The target, a head-to-tail stopper, poses a mixed chemical problem. Aromatic and aliphatic side chains share the site with histidines, acidic groups and a proline-containing loop, so a binder has to cover nonpolar surface while accommodating the polar groups beside it. All structures and outcomes here are computed, and none has been tested experimentally.

Target sequence: MIDEAVLPHLVDVLTAGTRTDRYGNEVEDWASPSRQSARAWMQQQTSAEETDQRNAQIGEWTLICNPVDVDGNPLAVTGASRVEWNSSTFEVAGPAGPAWSPEELHHYEVRLRVVEG

Starting minibinder, 94 residues: SKLSKKELEKAKNKFRKVKKRLKKALKKGLSPKEGLKEAKKAMKEVKKIMKEALKNYDPSDENMKELFKYYDRMINFLQFQYRLFEMVEELKNQ

The predicted pose of the binder on its target:
């Protein structure tokens, strides 16, 4: 696990619930998502210096966090996760990012994109 | 040549020793610059172990594929340790 002293940000990781649709399939249910707060490092990965006018919506981020929330409960960040931080909502924008050391899960490193509400 | 299961575990143990030595050095409270040096040293050692294995064994062998997976995870972990010290150094300068 990463030393939390170097993780300056506090984020919420949201996970959809499940429900059964009319066909009997389990589907995601975002009506009441579960929410876990985690110590993290949020890094903007885009060329923010080029957002002077036409590319104001450019924003790709990297989330770095441990596989544990602030309460000590297990935390997983998956391709279906959402992240809330700094009054913005983010969706996972790439492969799931578990990082191994090498026999143990050490941390998550996940690409995110901003979702406009 | 094929890599035996005993030889596979021996090679993994060499990687584990490199990780253990790095972890012990980090517990001493290294400066960011000292941490960068230790991470580079560990990466160099891990690469040397893998280079030697490639001289002696067929890369298509099942146990060699397992060793490659372990090595890839180990290198990615050490590269992350290197980036972590870079981030700490950058924060210190802000």
């Amino acid at each position: 696990m990463i030393d939390e002293a170097v993780l300056p940000h506090l984020v919420d990781v949201l996970t959809a619930g499940t429900r059964t649709d009319r066909y009997g399939n389990e589907v995601e249910d975002w009506a009441s998502p579960s929410r876990q707060s985690a110590r993290a490092w949020m890094q903007q990965q885009t060329s923010a210096e080029e957002t002077d006018q036409r590319n104001a919506q450019i924003g790709e981020w990297t989330l770095i966090c441990n596989p544990v929330d602030v309460d000590g409960n297990p935390l997983a960040v998956t391709g279906a996760s959402r992240v809330e931080w700094n009054s913005s909502t983010f969706e996972v924008a790439g492969p799931a990012g578990p990082a191994w050391s090498p026999e143990e899960l050490h941390h998550y490193e996940v690409r995110l994109r901003v979702v406009e509400g | 040549s094929k890599l035996s299961k005993k030889e596979l575990e021996k090679a993994k143990n060499k990687f584990r020793k490199v990780k253990k030595r790095l972890k012990k050095a980090l517990k001493k409270g290294l400066s960011p610059k000292e941490g960068l040096k230790e991470a580079k040293k560990a990466m160099k050692e891990v690469k040397k172990i893998m280079k030697e294995a490639l001289k002696n064994y067929d890369p298509s062998d099942e146990n060699m594929k397992e060793l490659f997976k372990y090595y890839d995870r180990m290198i990615n972990f050490l590269q992350f340790q290197y980036r972590l010290f870079e981030m700490v150094e950058e924060l210190k300068n802000q």

The starting binder relies mainly on its third helix. Its Tyr70, Arg73, Met74 and Phe77 meet the target segment from Trp100 to His106, its Phe80 lies among target Ile2, Ile64, His106 and His107, and its Arg83 pairs with target Glu109. Farther along, binder Met87 and Leu91 cover target Trp41, and binder Val88 touches target Val6.

Trial 1, R16Y/K19E/F80R, ranks far lower than the starting design, which remains the current lead. The edits remove binder Arg16, which forms a salt bridge with target Glu103, and binder Lys19, which donates a hydrogen bond to the backbone of target Ser101. They also put a charge in place of the binder's Phe80 ring. Any of these could be costly, but the variant has no reliable pose to examine.

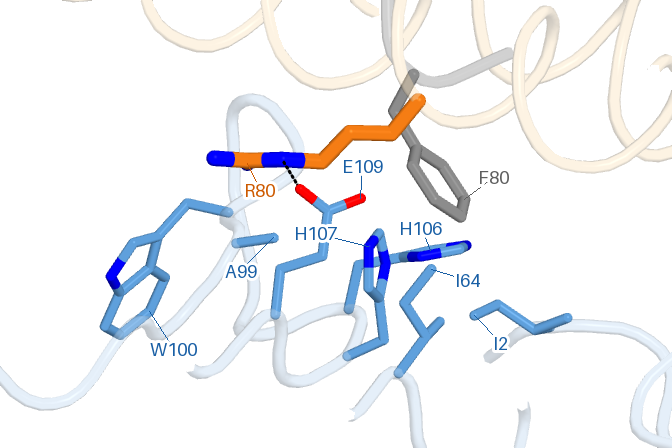
F80R near target Ile2, Ile64, His106 and His107, with the old side chain in gray, the new one in orange and target residues in blue. Throughout, dashed lines are the polar contacts of just the one model drawn; the text counts only contacts that most of the models share.

Trial 2, F77M/M87S/L91V, is a much poorer predicted binder. In the current lead, Phe77 rests against target Ser101 and His106, while Met87 and Leu91 reach target Trp41. The model cannot place the variant confidently; losing a ring and shortening both side chains over the tryptophan plausibly leaves too little surface covered.

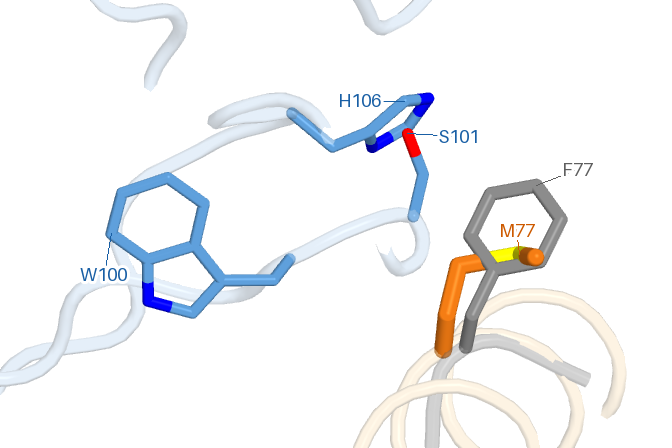
F77M, superimposed on the earlier design's pose, beside target Trp100, Ser101 and His106.

Trial 3, K19Q/F77Y/L91K, ranks higher and becomes the current lead. Binder Gln19 gives up the backbone hydrogen bond and only grazes target Ser101 and Pro102. Binder Tyr77 keeps a ring against target Ser101 and His106, polar neighbors that may suit its hydroxyl, and binder Lys91 still lies on target Trp41, as a long cationic side chain can on an indole. Elsewhere, binder Arg73, Met87 and Val88 gain contact with target Ser101, Ile64 and Trp41, respectively. No edit can be credited alone.

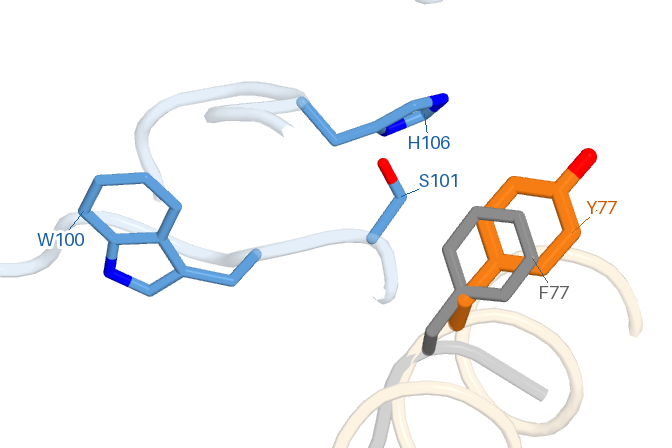
F77Y with target Trp100, Ser101 and His106.

In trial 4, V18I/L26I/V88I is computed to be favorable, and all three edits are carried forward. Binder Val88 touches target Trp41, whereas the larger isoleucine also reaches target Val6, which may fill this nonpolar patch better. Binder positions 18 and 26, in the first helix, make no stable target contact before or after, though they could contribute through the fold.

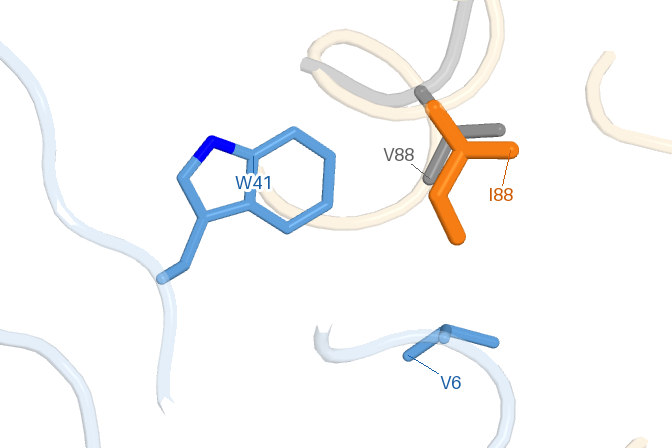
V88I beside target Val6 and Trp41.

Trial 5, Y77F/F80L/M87I, is predicted to bind much more weakly, and its placement is uncertain. Phenylalanine at binder position 77 is compatible with the starting interface, so suspicion falls more on the other edits. Leucine lacks the flat face that binder Phe80 offers the target histidines, and branched isoleucine may not follow binder Met87 across target Trp41, Gln43 and Ile64.

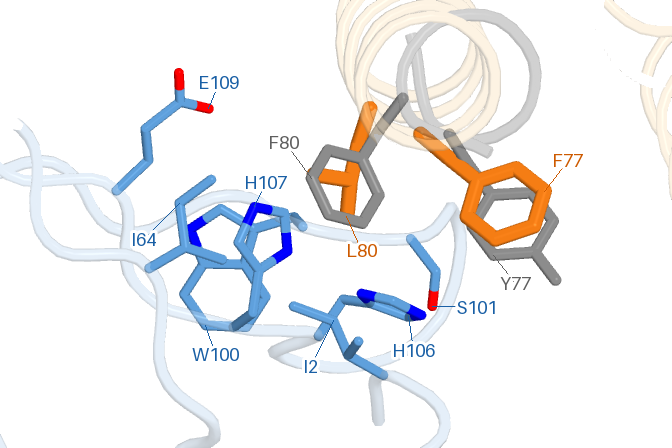
F80L and Y77F among target Ile2, Ile64, Ser101, His106 and His107.

With F80E/M87F/I88M, trial 6 is far less likely to bind, by the model. No dependable complex emerges. A carboxylate at binder position 80 would sit by target Ile2 and Ile64 and near acidic Glu109, probably a poor setting for it. The other edits simultaneously reshape the binder surface that covers target Trp41.

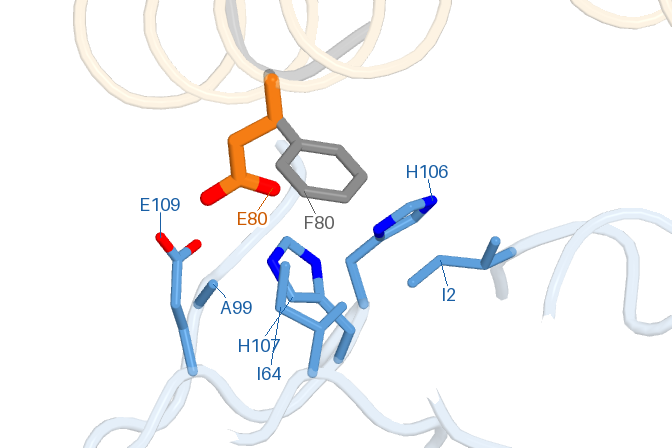
F80E, overlaid on the earlier design's pose, with target Ile2, Ile64, His106, His107 and Glu109.

Trial 7, R16S/F80T/M87Y, ranks far below the current lead and yields no trustworthy pose. Serine cannot reproduce the salt bridge to target Glu103, threonine would fill little of the space held by binder Phe80, and tyrosine may be too rigid to replace methionine against target Trp41.

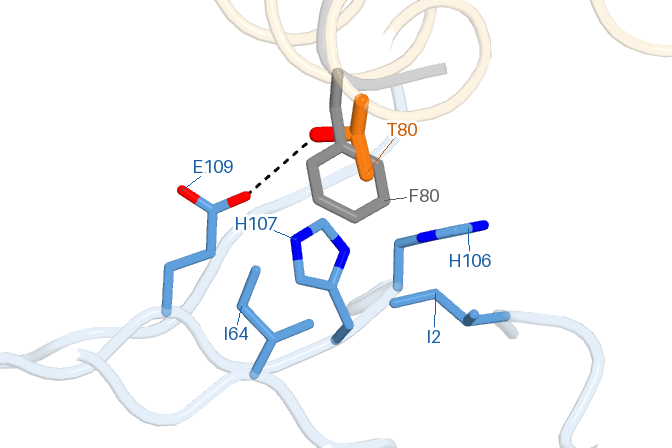
F80T near target Ile2, Ile64, His106 and His107.

Trial 8, Q19N/L36K/K91R, is a poorer predicted binder. Binder Arg91 keeps the contact with target Trp41, adds target Pro8 and forms a hydrogen bond to the backbone of target Val6. Binder Asn19 loses the glutamine's light touch on the target, and position 36 has no lasting contact either way. These contacts do not explain the decline; lysine in place of Leu36 might disturb the binder's own packing.

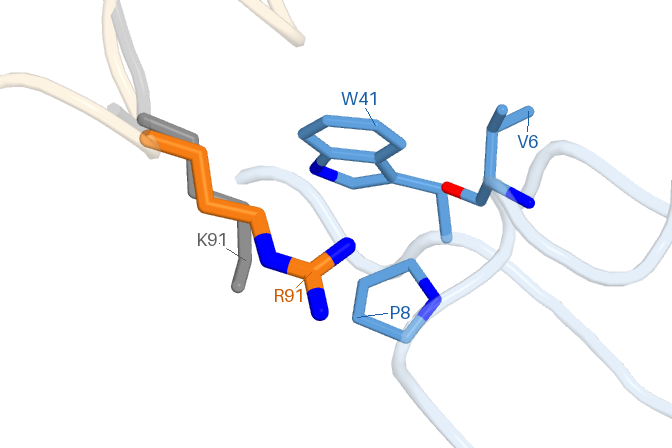
K91R with target Val6, Pro8 and Trp41.

In trial 9, R73H/Q81K/M87Y is computed to be strongly unfavorable, leaving the binding mode unresolved. Histidine probably cannot span target Trp100, Ser101 and Pro102 as binder Arg73 does. Lysine adds charge where binder Gln81 just brushes target His106, and a ring again replaces the binder's flexible Met87.

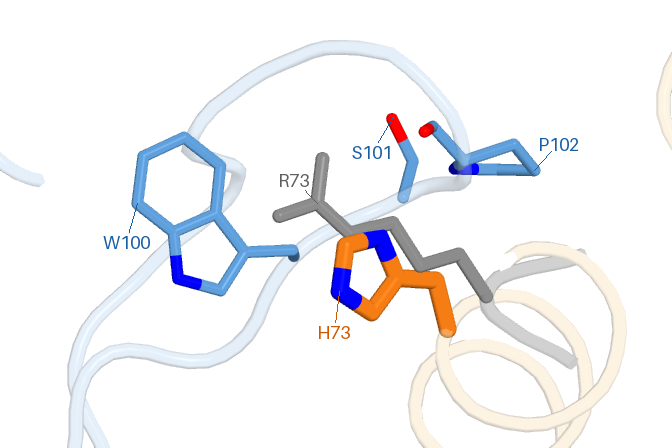
R73H beside target Trp100, Ser101 and Pro102.

Trial 10, R73K/Y77F/L84F, ranks much lower. Binder Phe84 keeps the leucine's contacts with target Val6 and Trp41 and adds Ile2 and Ile64, while binder Phe77 retains the tyrosine's partners. However, binder Lys73 holds only target Pro102, losing Trp100 and Ser101, and binder Phe80 loses target His106. Extra bulk at one position may therefore come at the expense of fit farther along the helix.

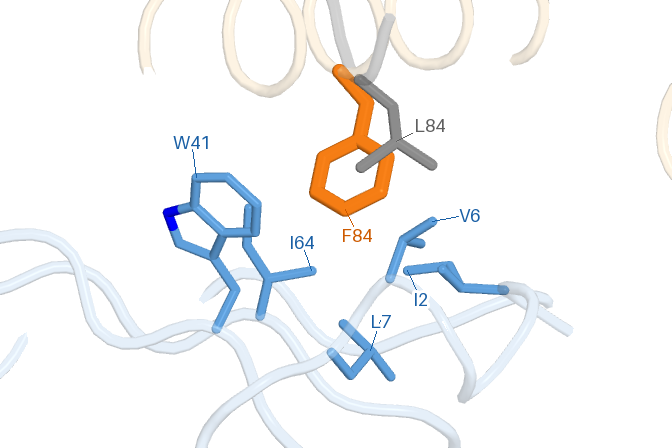
L84F among target Ile2, Val6, Trp41 and Ile64.

Trial 11, Q19H/Q81L/I88V, is predicted to bind far more weakly. Binder His19 settles against target Pro102 and binder Leu84 gains target Ile2, but binder Leu81 has no persistent contact. Binder Val88 keeps target Val6 without Trp41, binder Met87 loses target Gln43 and Ile64, and binder Arg73 loses target Ser101. Such scattered losses suggest a shift in how the helix sits.

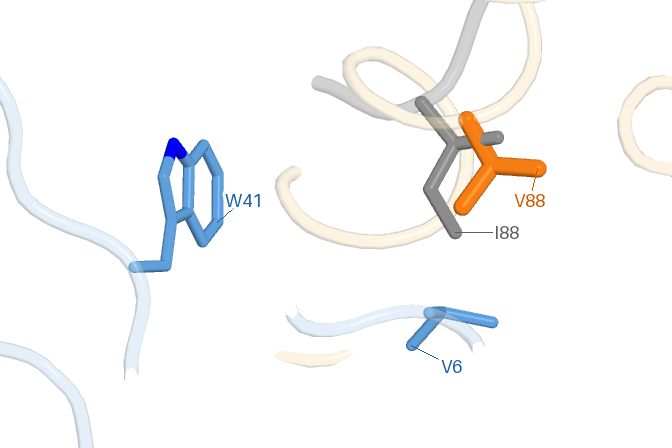
I88V next to target Val6 and Trp41.

R16K/R73K/Q81A makes trial 12 a much poorer predicted binder, with no reliable placement. Both lysines preserve positive charge, so charge alone seems insufficient. Arginine's reach and flat guanidinium may matter at target Glu103 or along target Trp100 to Pro102, although trimming binder Gln81 could also contribute.

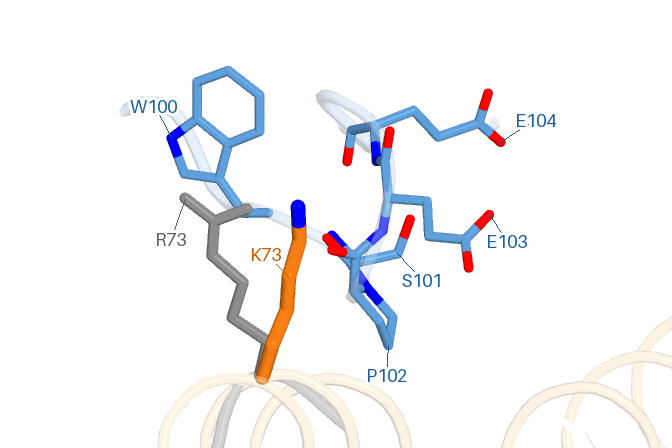
R73K, superimposed on the earlier design's pose, with target Trp100, Ser101, Pro102 and Glu103.

Trial 13, L36M/Y57F/K92E, is a better predicted binder and becomes the current lead. The edits lie in the binder's second helix, a loop and its third helix, respectively, and none of these positions contacts the target consistently before or after. The contacts offer no explanation, leaving an effect on the binder's fold or charge as a possibility.

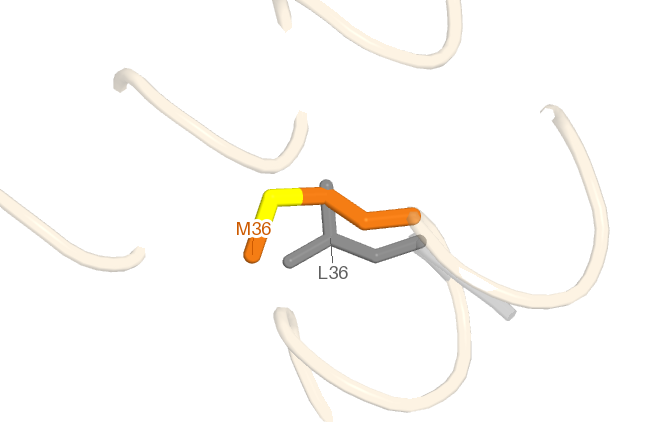
L36M, with no target residue close enough to be drawn.

Trial 14, R73V/Y77E/K91I, is far less likely to bind, according to the model, which finds no convincing pose. Shorter, branched side chains replace binder Arg73 along target Trp100 to Pro102 and binder Lys91 on target Pro8 and Trp41, while a carboxylate replaces the ring against target Ser101 and His106. Packing may suffer at both ends of the interface.

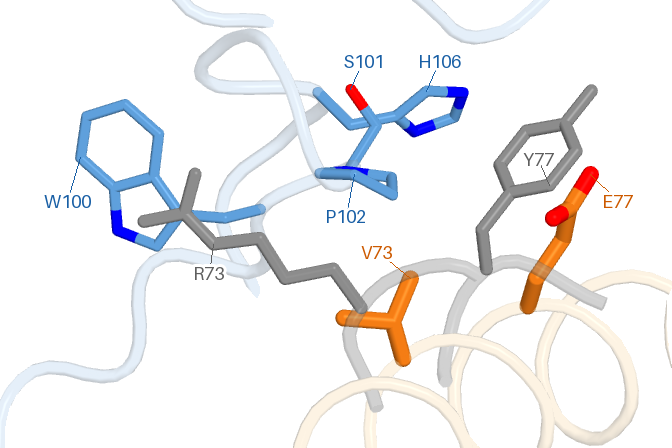
R73V and Y77E near target Trp100, Ser101, Pro102 and His106.

In trial 15, R73S/L84M/I88W ranks far lower and cannot be positioned with confidence. Serine would give up most of the surface that binder Arg73 lays on the target. Binder Leu84 and Ile88 share target Val6 and Trp41, where methionine and a bulky tryptophan may fit less well.

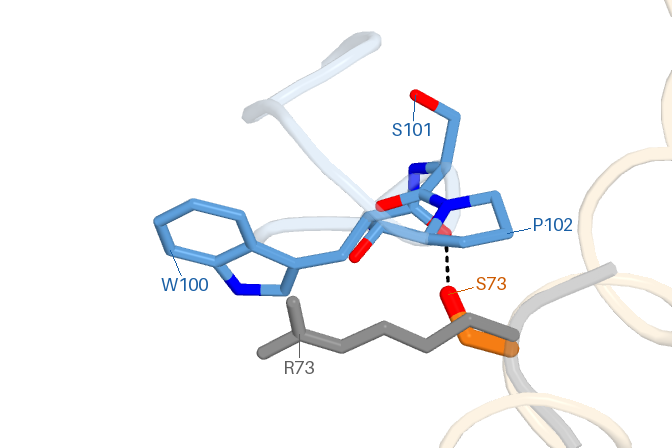
R73S with target Trp100, Ser101 and Pro102.

Trial 16, A39F/M87R/E89I, is computed to be highly unfavorable, and its pose is uncertain. Arginine brings charge to the largely nonpolar spot where binder Met87 meets target Trp41, Gln43 and Ile64. Binder Ala39 and Glu89 have no regular target partners, but replacing them could perturb the helices.

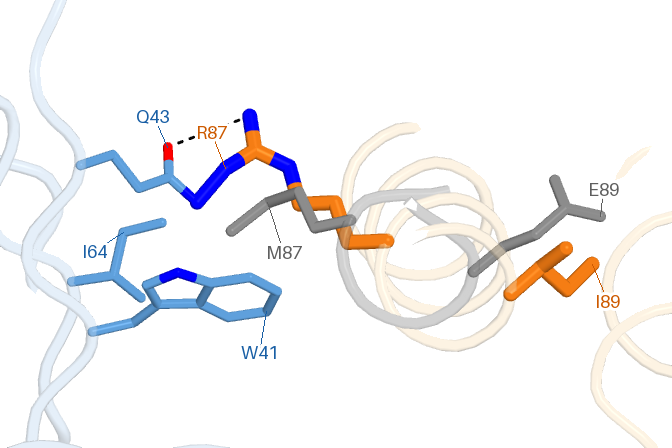
M87R and E89I with target Trp41, Gln43 and Ile64.

The best design overall comes from trial 13 and ranks far higher than the start. It carries V18I/K19Q/L26I/L36M/Y57F/F77Y/V88I/L91K/K92E, and its interface is predicted with confidence.

Final sequence: SKLSKKELEKAKNKFRKIQKRLKKAIKKGLSPKEGMKEAKKAMKEVKKIMKEALKNFDPSDENMKELFKYYDRMINYLQFQYRLFEMIEEKENQ

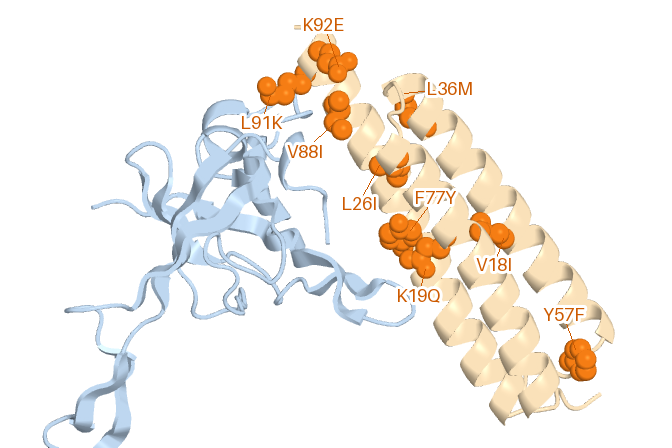
The final complex, with the target in pale blue, the binder in pale orange and side chains that differ from the start as orange spheres.

The predictions favor a helix with a largely nonpolar face and long charged side chains at its margins. On the binder, this means Tyr77 against target Ser101 and His106, Phe80 among the target's isoleucines and histidines, and nonaromatic Leu84, Met87 and Ile88 around target Trp41, with Lys91 alongside. Binder Tyr70, Arg73 and Met74 cover target Pro102, while binder Arg16 and Arg83 pair with target Glu103 and Glu109, respectively; positions 70, 74 and 83 are never varied. The predictions disfavor combinations that shorten binder Arg16 or Arg73, remove the ring at 80, replace Met87, or put large aromatics at 84 or 88. Because every trial combines edits, these preferences are inferences about individual positions, and added contacts at one residue do not guarantee tighter predicted binding.